# Antibody substitutions against an Acinetobacter helix-turn-helix protein

The target is a helix-turn-helix domain-containing protein from Acinetobacter, and the sequence used may be just one domain of it. The site covers the end of a helix, a glycine-rich loop and the strands that follow. The binder is an antibody Fv.

Target sequence: MKKQLSMMSDFEKQKLLNQFLHAPTEQLFPQESVAVYLQCSTNTLQRLRCVGGGMPYTKIGRTVAYKKQDVLEYQESRTVMNTAQLAS

Starting Fv: VH: QVQLQQSGPRLVRPSQTLSLTCAISGDSVNNGYSAWSWIRQSPSRGLEWLGRTVFLGSWRNYYAVSVKSRITVNPDTSRNQFTLQLNSVTPEDTALYYCARISAEDGEGNGFHYWGQGTLVTVSS VL: QSALTQPASVSGSPGQSITISCTGTSSNIGLYGDVSWYQQHPDKAPKVLLYDDDERASGVSSRFSGSKSGNTASLTISGLQAEDQADYHCSSKASGNYRVFGGGTKLTVL

In silico complex, binder last:
Amino acid sequence: MKKQLSMMSDFEKQKLLNQFLHAPTEQLFPQESVAVYLQCSTNTLQRLRCVGGGMPYTKIGRTVAYKKQDVLEYQESRTVMNTAQLAS
Amino acid sequence: QVQLQQSGPRLVRPSQTLSLTCAISGDSVNNGYSAWSWIRQSPSRGLEWLGRTVFLGSWRNYYAVSVKSRITVNPDTSRNQFTLQLNSVTPEDTALYYCARISAEDGEGNGFHYWGQGTLVTVSS
Amino acid sequence: QSALTQPASVSGSPGQSITISCTGTSSNIGLYGDVSWYQQHPDKAPKVLLYDDDERASGVSSRFSGSKSGNTASLTISGLQAEDQADYHCSSKASGNYRVFGGGTKLTVL
């Protein structure tokens, strides 16, 4: 049974983060790893999937997967947008 | 209880702009847990999703490829509504237009649970 | 041309079970899913029956059920009743944060 992010210790979250950081850009990750990396909740990721506007994902059955490359590109696009908003 | 009330003209001339409004009660247009869509229906194409707007720190708009060059969906927080603007219409844009809501809140999931009453728009010279 | 393929019409007798198919591709049903189904009576707005592939909307009879396998989703109506005569539409998420609909199916209860 997959452990929910809210039940994880800081040590367990650090392990997810290290796994994400050291993986190839083509590797697929579950939402918990992505939530740790982006410093958000899995509910935030679910909201983004529902209303649209988040990073690309695939869903086979009830399993959601994110490609690391797409997560990194999403973070970069948010960083660039925030910088442009501050300069204006 | 969320309700969606549509308004706008029912006859539009070719090459003009179709403009429809969807007023919202029971929710806020800038609620980041809700997405606001326009969907149209014609005998030849059935139901066709046109686009949506959602507030995620800033307004995000997503448009169907078939209308992307001509469509704008505009939220208005002061009036708690959102509008459809479709430019350069042709008779092929004749359809029954609906606004609809998806919400990420519990019990509503990925379905259009709330629809406006529909507006039949005829594009004709 | 609709992104999702539904039969144009189906028919059944009261008490029977019928199934309406909705076929797409990996660009929608196959990899993105979250199929929803809508019932539409004449001159009415669509009403959601099912969402998230197989979740029943509030107040919808358990006679309506959904399933999905590969690129195909199905709506099954058991114990067919006269009031089930309507148009039925499927919808799915699609690549690029879009949504797509089927062409619709007219159900006739004979």

Residues are numbered sequentially along each chain, not by an antibody scheme. All structures and binding changes are computed rather than measured, and reflect how a model rates each mutant's predicted interface. Each mutant is built from and compared with the current lead, initially the starting Fv.

## Light-chain D52W

Problem: What happens when tryptophan replaces this CDR-L2 aspartate?

Solution: D52W is predicted to strengthen binding and becomes the current lead. The aspartate has no consistent partner, whereas the tryptophan rests against target K59 and V64. Its broad ring probably suits the valine and the hydrocarbon stem of the lysine. Among other shifts, heavy-chain E108 and light-chain E55 gain salt bridges to target R49 and R62 respectively, while light-chain D34 loses its bridge to target K59.

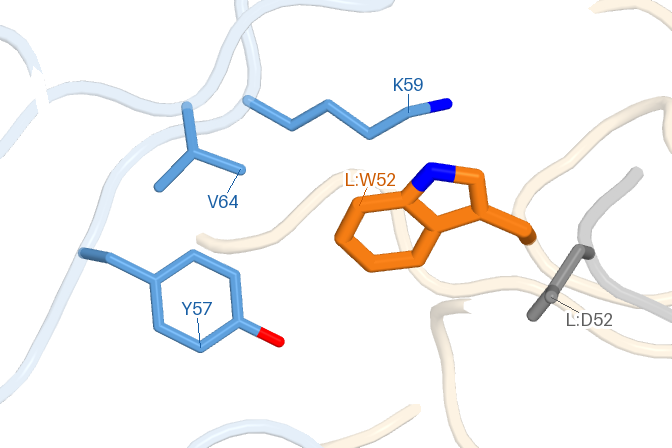
Light-chain D52W, with the old side chain in gray, the new in orange, and target Y57, K59 and V64 in blue. In every panel, a dashed line is a polar contact in that particular model; the description keeps to bonds found in a majority of the models.

## Heavy-chain Y33I

Problem: How does isoleucine compare with tyrosine in CDR-H1?

Solution: Predicted binding is reduced with Y33I, so tyrosine stays. Both residues lie against target R47, and the contacts alone do not explain the difference. A flat aromatic ring may match arginine's planar, charged group better than a branched aliphatic chain does.

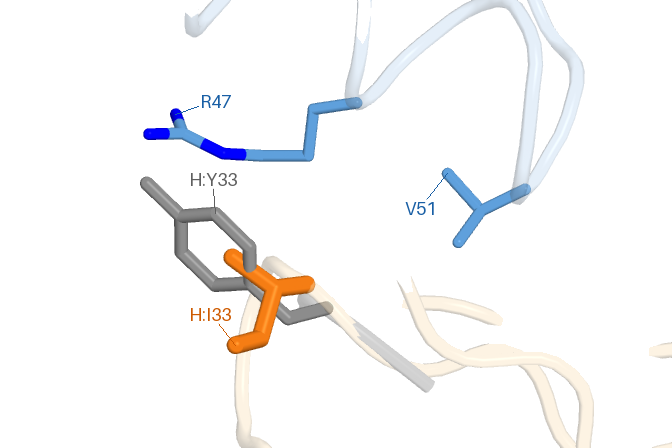
Heavy-chain Y33I with target R47 and V51.

## Light-chain E55Y

Problem: What follows from exchanging a CDR-L2 acid for an aromatic ring?

Solution: E55Y leaves predicted binding essentially unchanged and is not kept. The salt bridge to target R62 gives way to packing against the same arginine, which may roughly compensate. Elsewhere, heavy-chain N110 loses its hydrogen bond to the backbone of target C50.

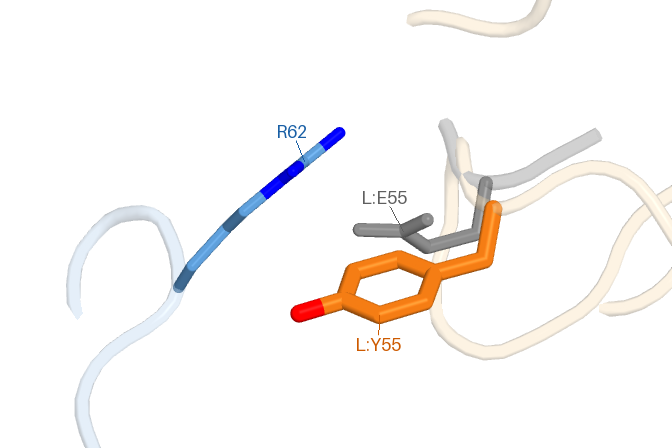
Light-chain E55Y with target R62.

## Light-chain L31Q

Problem: How does polar glutamine fare in place of this CDR-L1 leucine?

Solution: With L31Q, predicted binding is improved, and the substitution joins light-chain D52W in the current lead. Leucine only grazes target Y57, T58 and K59. Glutamine hydrogen-bonds to the Y57 backbone, sits against T58 and pairs backbone to backbone with K59. An amide probably suits this stretch because the target offers exposed backbone groups, which leucine's side chain cannot satisfy.

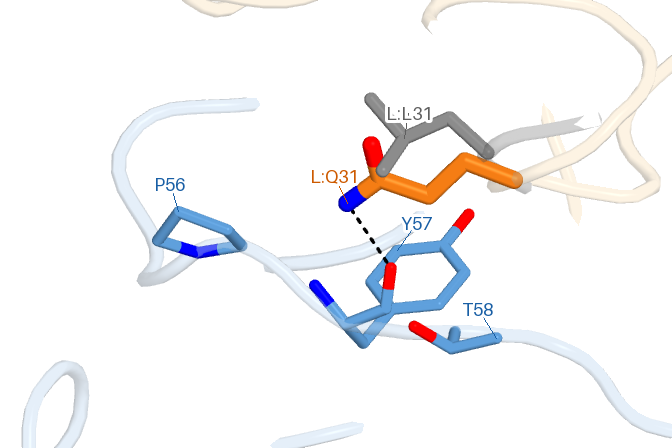
Light-chain L31Q with target P56, Y57 and T58.

## Heavy-chain V54I

Problem: What does one extra carbon do at this CDR-H2 position?

Solution: V54I makes little difference to predicted binding, and valine is retained. Isoleucine keeps the contact with target V51 and also reaches G52. Heavy-chain G107 gains a backbone hydrogen bond to target Q46, while light-chain Q31 loses its packing with target T58. Added contacts need not add up to a gain.

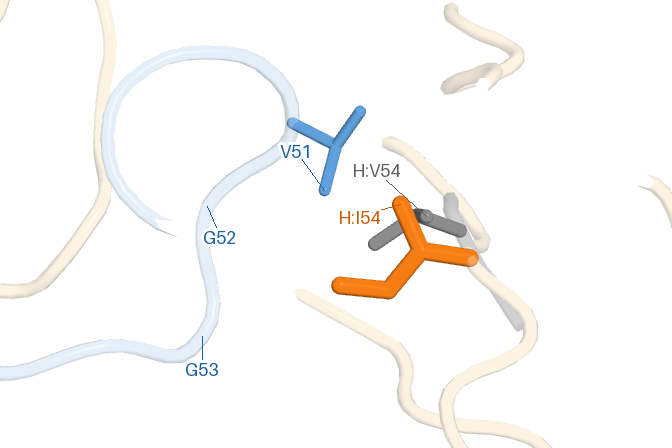
Heavy-chain V54I with target V51, G52 and G53.

## Heavy-chain G32S

Problem: What is the effect of giving this CDR-H1 glycine a small polar side chain?

Solution: Predicted binding is about the same for G32S, which is set aside. Glycine already hydrogen-bonds to target R47 through its backbone, so serine's bond to that arginine appears to be an even trade.

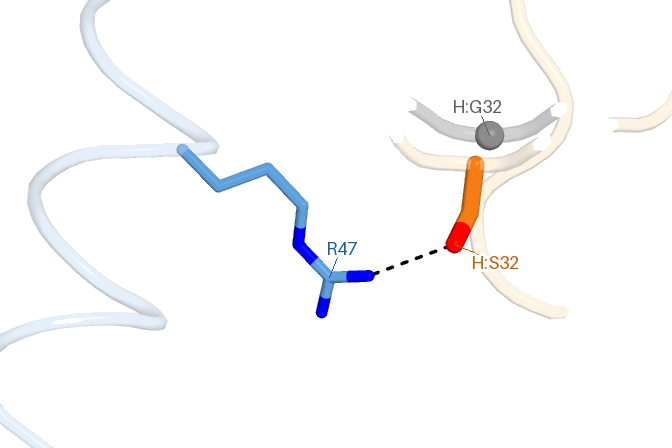
Heavy-chain G32S with target R47.

## Light-chain G33T

Problem: How does CDR-L1 respond to threonine in place of glycine?

Solution: G33T is predicted to weaken binding sharply, so glycine stays. The glycine backbone hydrogen-bonds to target K59. The mutant cannot be placed reliably on the target, leaving its contacts unknown. Branched threonine may crowd the interface or disfavor the loop shape behind that bond.

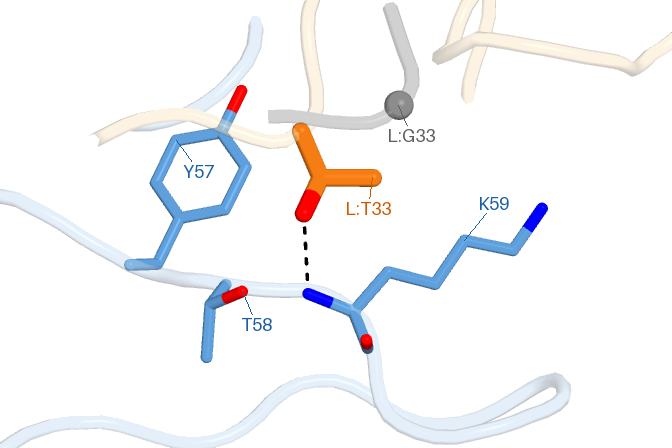
Light-chain G33T with target Y57, T58 and K59.

## Heavy-chain N110G

Problem: What comes of removing this CDR-H3 side chain?

Solution: N110G improves predicted binding and is carried into the current lead. Asparagine hydrogen-bonds to the backbone of target C50, which glycine merely brushes. Light-chain Y32 gains packing with target P56, but other contacts disappear, including the bond from light-chain G33 to target K59. These changes do not clearly explain the gain; glycine may let the loop settle with less strain.

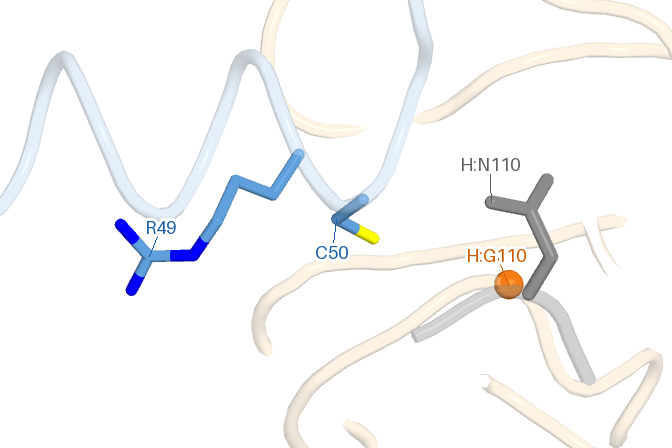
Heavy-chain N110G with target R49 and C50.

## Light-chain D54E

Problem: Does the length of this CDR-L2 acid matter?

Solution: Predicted binding holds roughly level with D54E, and aspartate remains. Either acid forms a salt bridge with target R62, whose flexible side chain can probably accommodate both lengths.

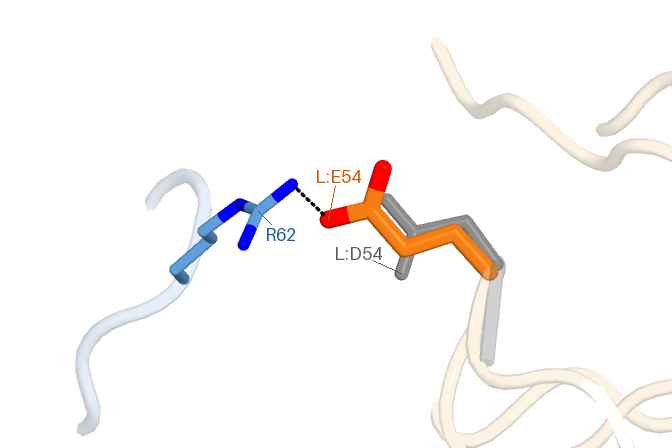
Light-chain D54E with target R62.

## Light-chain D53P

Problem: What happens when proline replaces the neighboring CDR-L2 aspartate?

Solution: D53P is close to neutral for predicted binding and is not adopted. The salt bridge to target K59 disappears, and proline hardly reaches that lysine. Light-chain G33 and W52 gain backbone hydrogen bonds to it, however, which may offset both the missing bridge and the lost contact between light-chain Y32 and target P56.

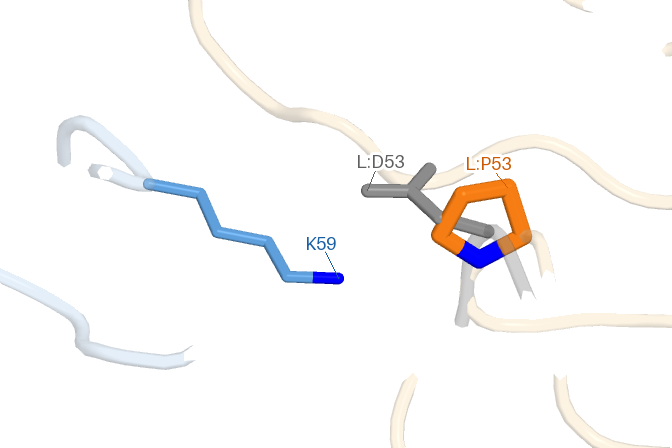
Light-chain D53P with target K59.

## Heavy-chain G32S in the N110G background

Problem: How does the CDR-H1 serine fare now that CDR-H3 has changed?

Solution: G32S again leaves predicted binding about unchanged, so the current lead stands. Here glycine makes only glancing contact with target R47 and V51, while serine hydrogen-bonds to R47. The new bond may do little more than replace bonds to water.

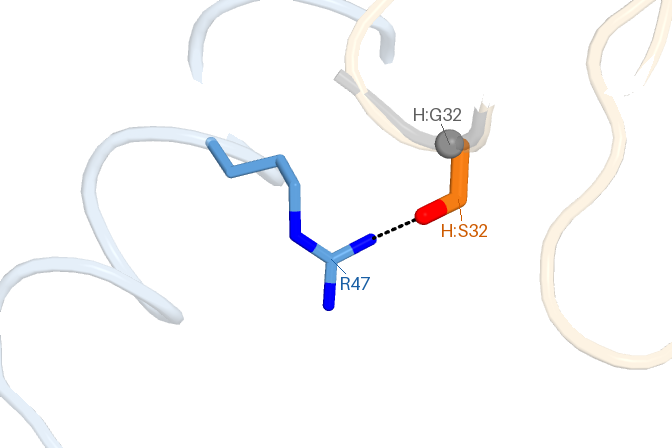
Heavy-chain G32S beside target R47.

## Heavy-chain G109F

Problem: What does an aromatic ring do in place of this CDR-H3 glycine?

Solution: G109F is predicted to weaken binding and is dropped. Glycine barely meets target C50. Phenylalanine lies against target Q46, and heavy-chain E108 loses its own packing there. The ring may displace that glutamate or strain the loop, outweighing contacts gained elsewhere with target R47, R49 and T58.

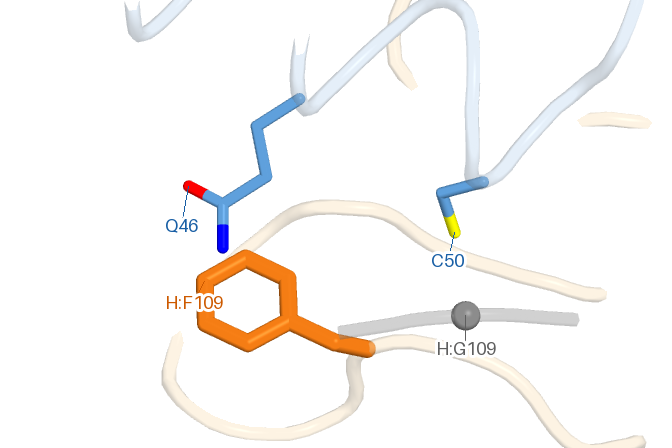
Heavy-chain G109F with target Q46 and C50, the old binder laid onto the new pose.

## Heavy-chain V54K

Problem: How does lysine compare with valine in CDR-H2?

Solution: Predicted binding is greatly reduced by V54K, and valine stays. Valine packs against target V51, but the mutant yields no trustworthy arrangement to inspect. Since isoleucine is tolerated here, the likely difficulty is fitting a long, charged side chain into a nonpolar contact.

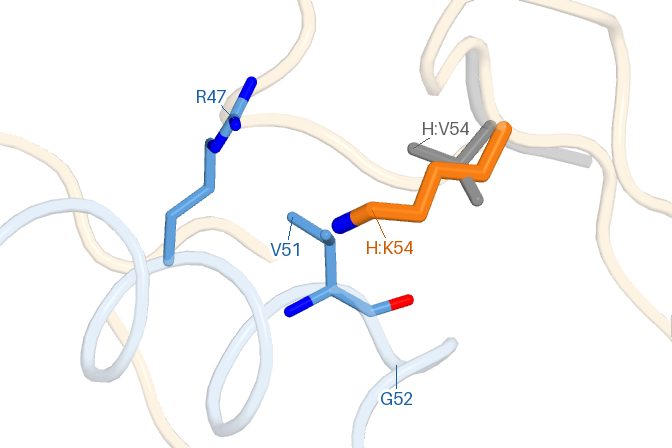
Heavy-chain V54K laid onto the earlier design's pose, with target R47, V51 and G52.

## Light-chain K93P

Problem: What is the effect of proline at this CDR-L3 lysine?

Solution: K93P reduces predicted binding and is not carried forward. Lysine lies along target Y57, which proline scarcely contacts. Light-chain W52 and N97 also lose packing with target Y57 and G52 respectively, and heavy-chain Y62 loses its hydrogen bond to the target G53 backbone. Such scattered losses suggest that proline disturbs the fit beyond its own position.

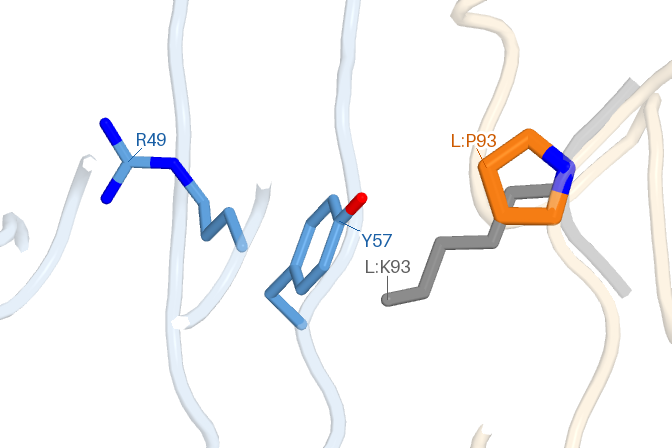
Light-chain K93P with target R49 and Y57.

## Heavy-chain L56I

Problem: Does the branch point of this CDR-H2 side chain matter?

Solution: With L56I, predicted binding is effectively unchanged, and leucine is kept. Leucine contacts target L48 and V51, whereas isoleucine contacts L48 and G53. Either shape seems able to cover this nonpolar patch.

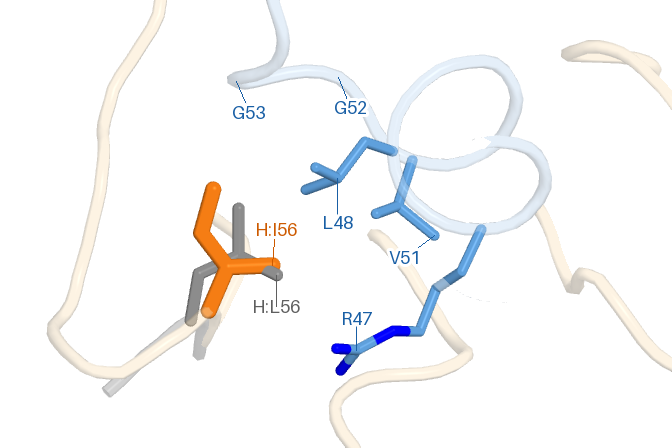
Heavy-chain L56I with target R47, L48, V51, G52 and G53.

## Light-chain L31Q + light-chain D52W + heavy-chain N110G

The best design of the series carries these three substitutions. Its predicted binding is greatly improved over the starting Fv, and its interface is modelled with confidence.

Final Fv: VH: QVQLQQSGPRLVRPSQTLSLTCAISGDSVNNGYSAWSWIRQSPSRGLEWLGRTVFLGSWRNYYAVSVKSRITVNPDTSRNQFTLQLNSVTPEDTALYYCARISAEDGEGGGFHYWGQGTLVTVSS VL: QSALTQPASVSGSPGQSITISCTGTSSNIGQYGDVSWYQQHPDKAPKVLLYWDDERASGVSSRFSGSKSGNTASLTISGLQAEDQADYHCSSKASGNYRVFGGGTKLTVL

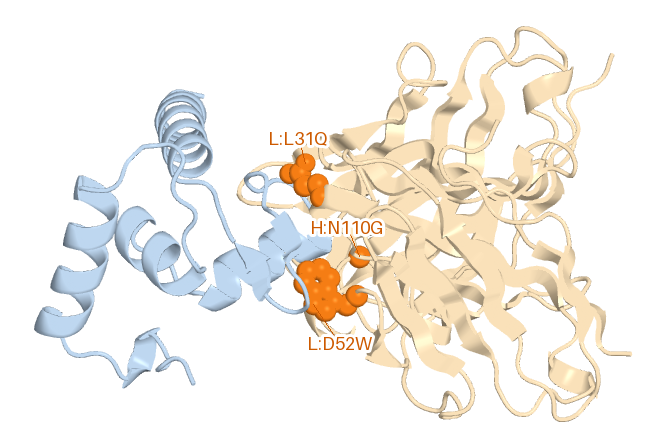
The final complex, with the target pale blue, the binder pale orange and the side chains that differ from the start as orange spheres.

## What this target wants from a binder

At the target's helix, the predictions favor nonpolar cover. Heavy-chain A35, V54 and L56 surround target V51, heavy-chain I102 and A104 meet target C50, and aromatic heavy-chain Y33 lies against target R47. Glycine is preferred to the alternatives tried at heavy-chain positions 109 and 110. Heavy-chain Y62 and light-chain N97 hold the target's glycine-rich loop.

Toward the strands, they favor a large aromatic at light-chain 52 against target Y57, K59 and V64, an amide at light-chain 31 to bond with the target backbone, and lysine's long reach at light-chain 93. Acids pair with the target's basic residues: heavy-chain E108 with R49, light-chain D53 with K59, and light-chain D54 and E55 with R62. The bridge from either D53 or E55 can be traded for other contacts at little predicted cost.

The predictions argue most strongly against lysine at heavy-chain 54 and threonine at light-chain 33. They also disfavor isoleucine at heavy-chain 33, phenylalanine at heavy-chain 109 and proline at light-chain 93.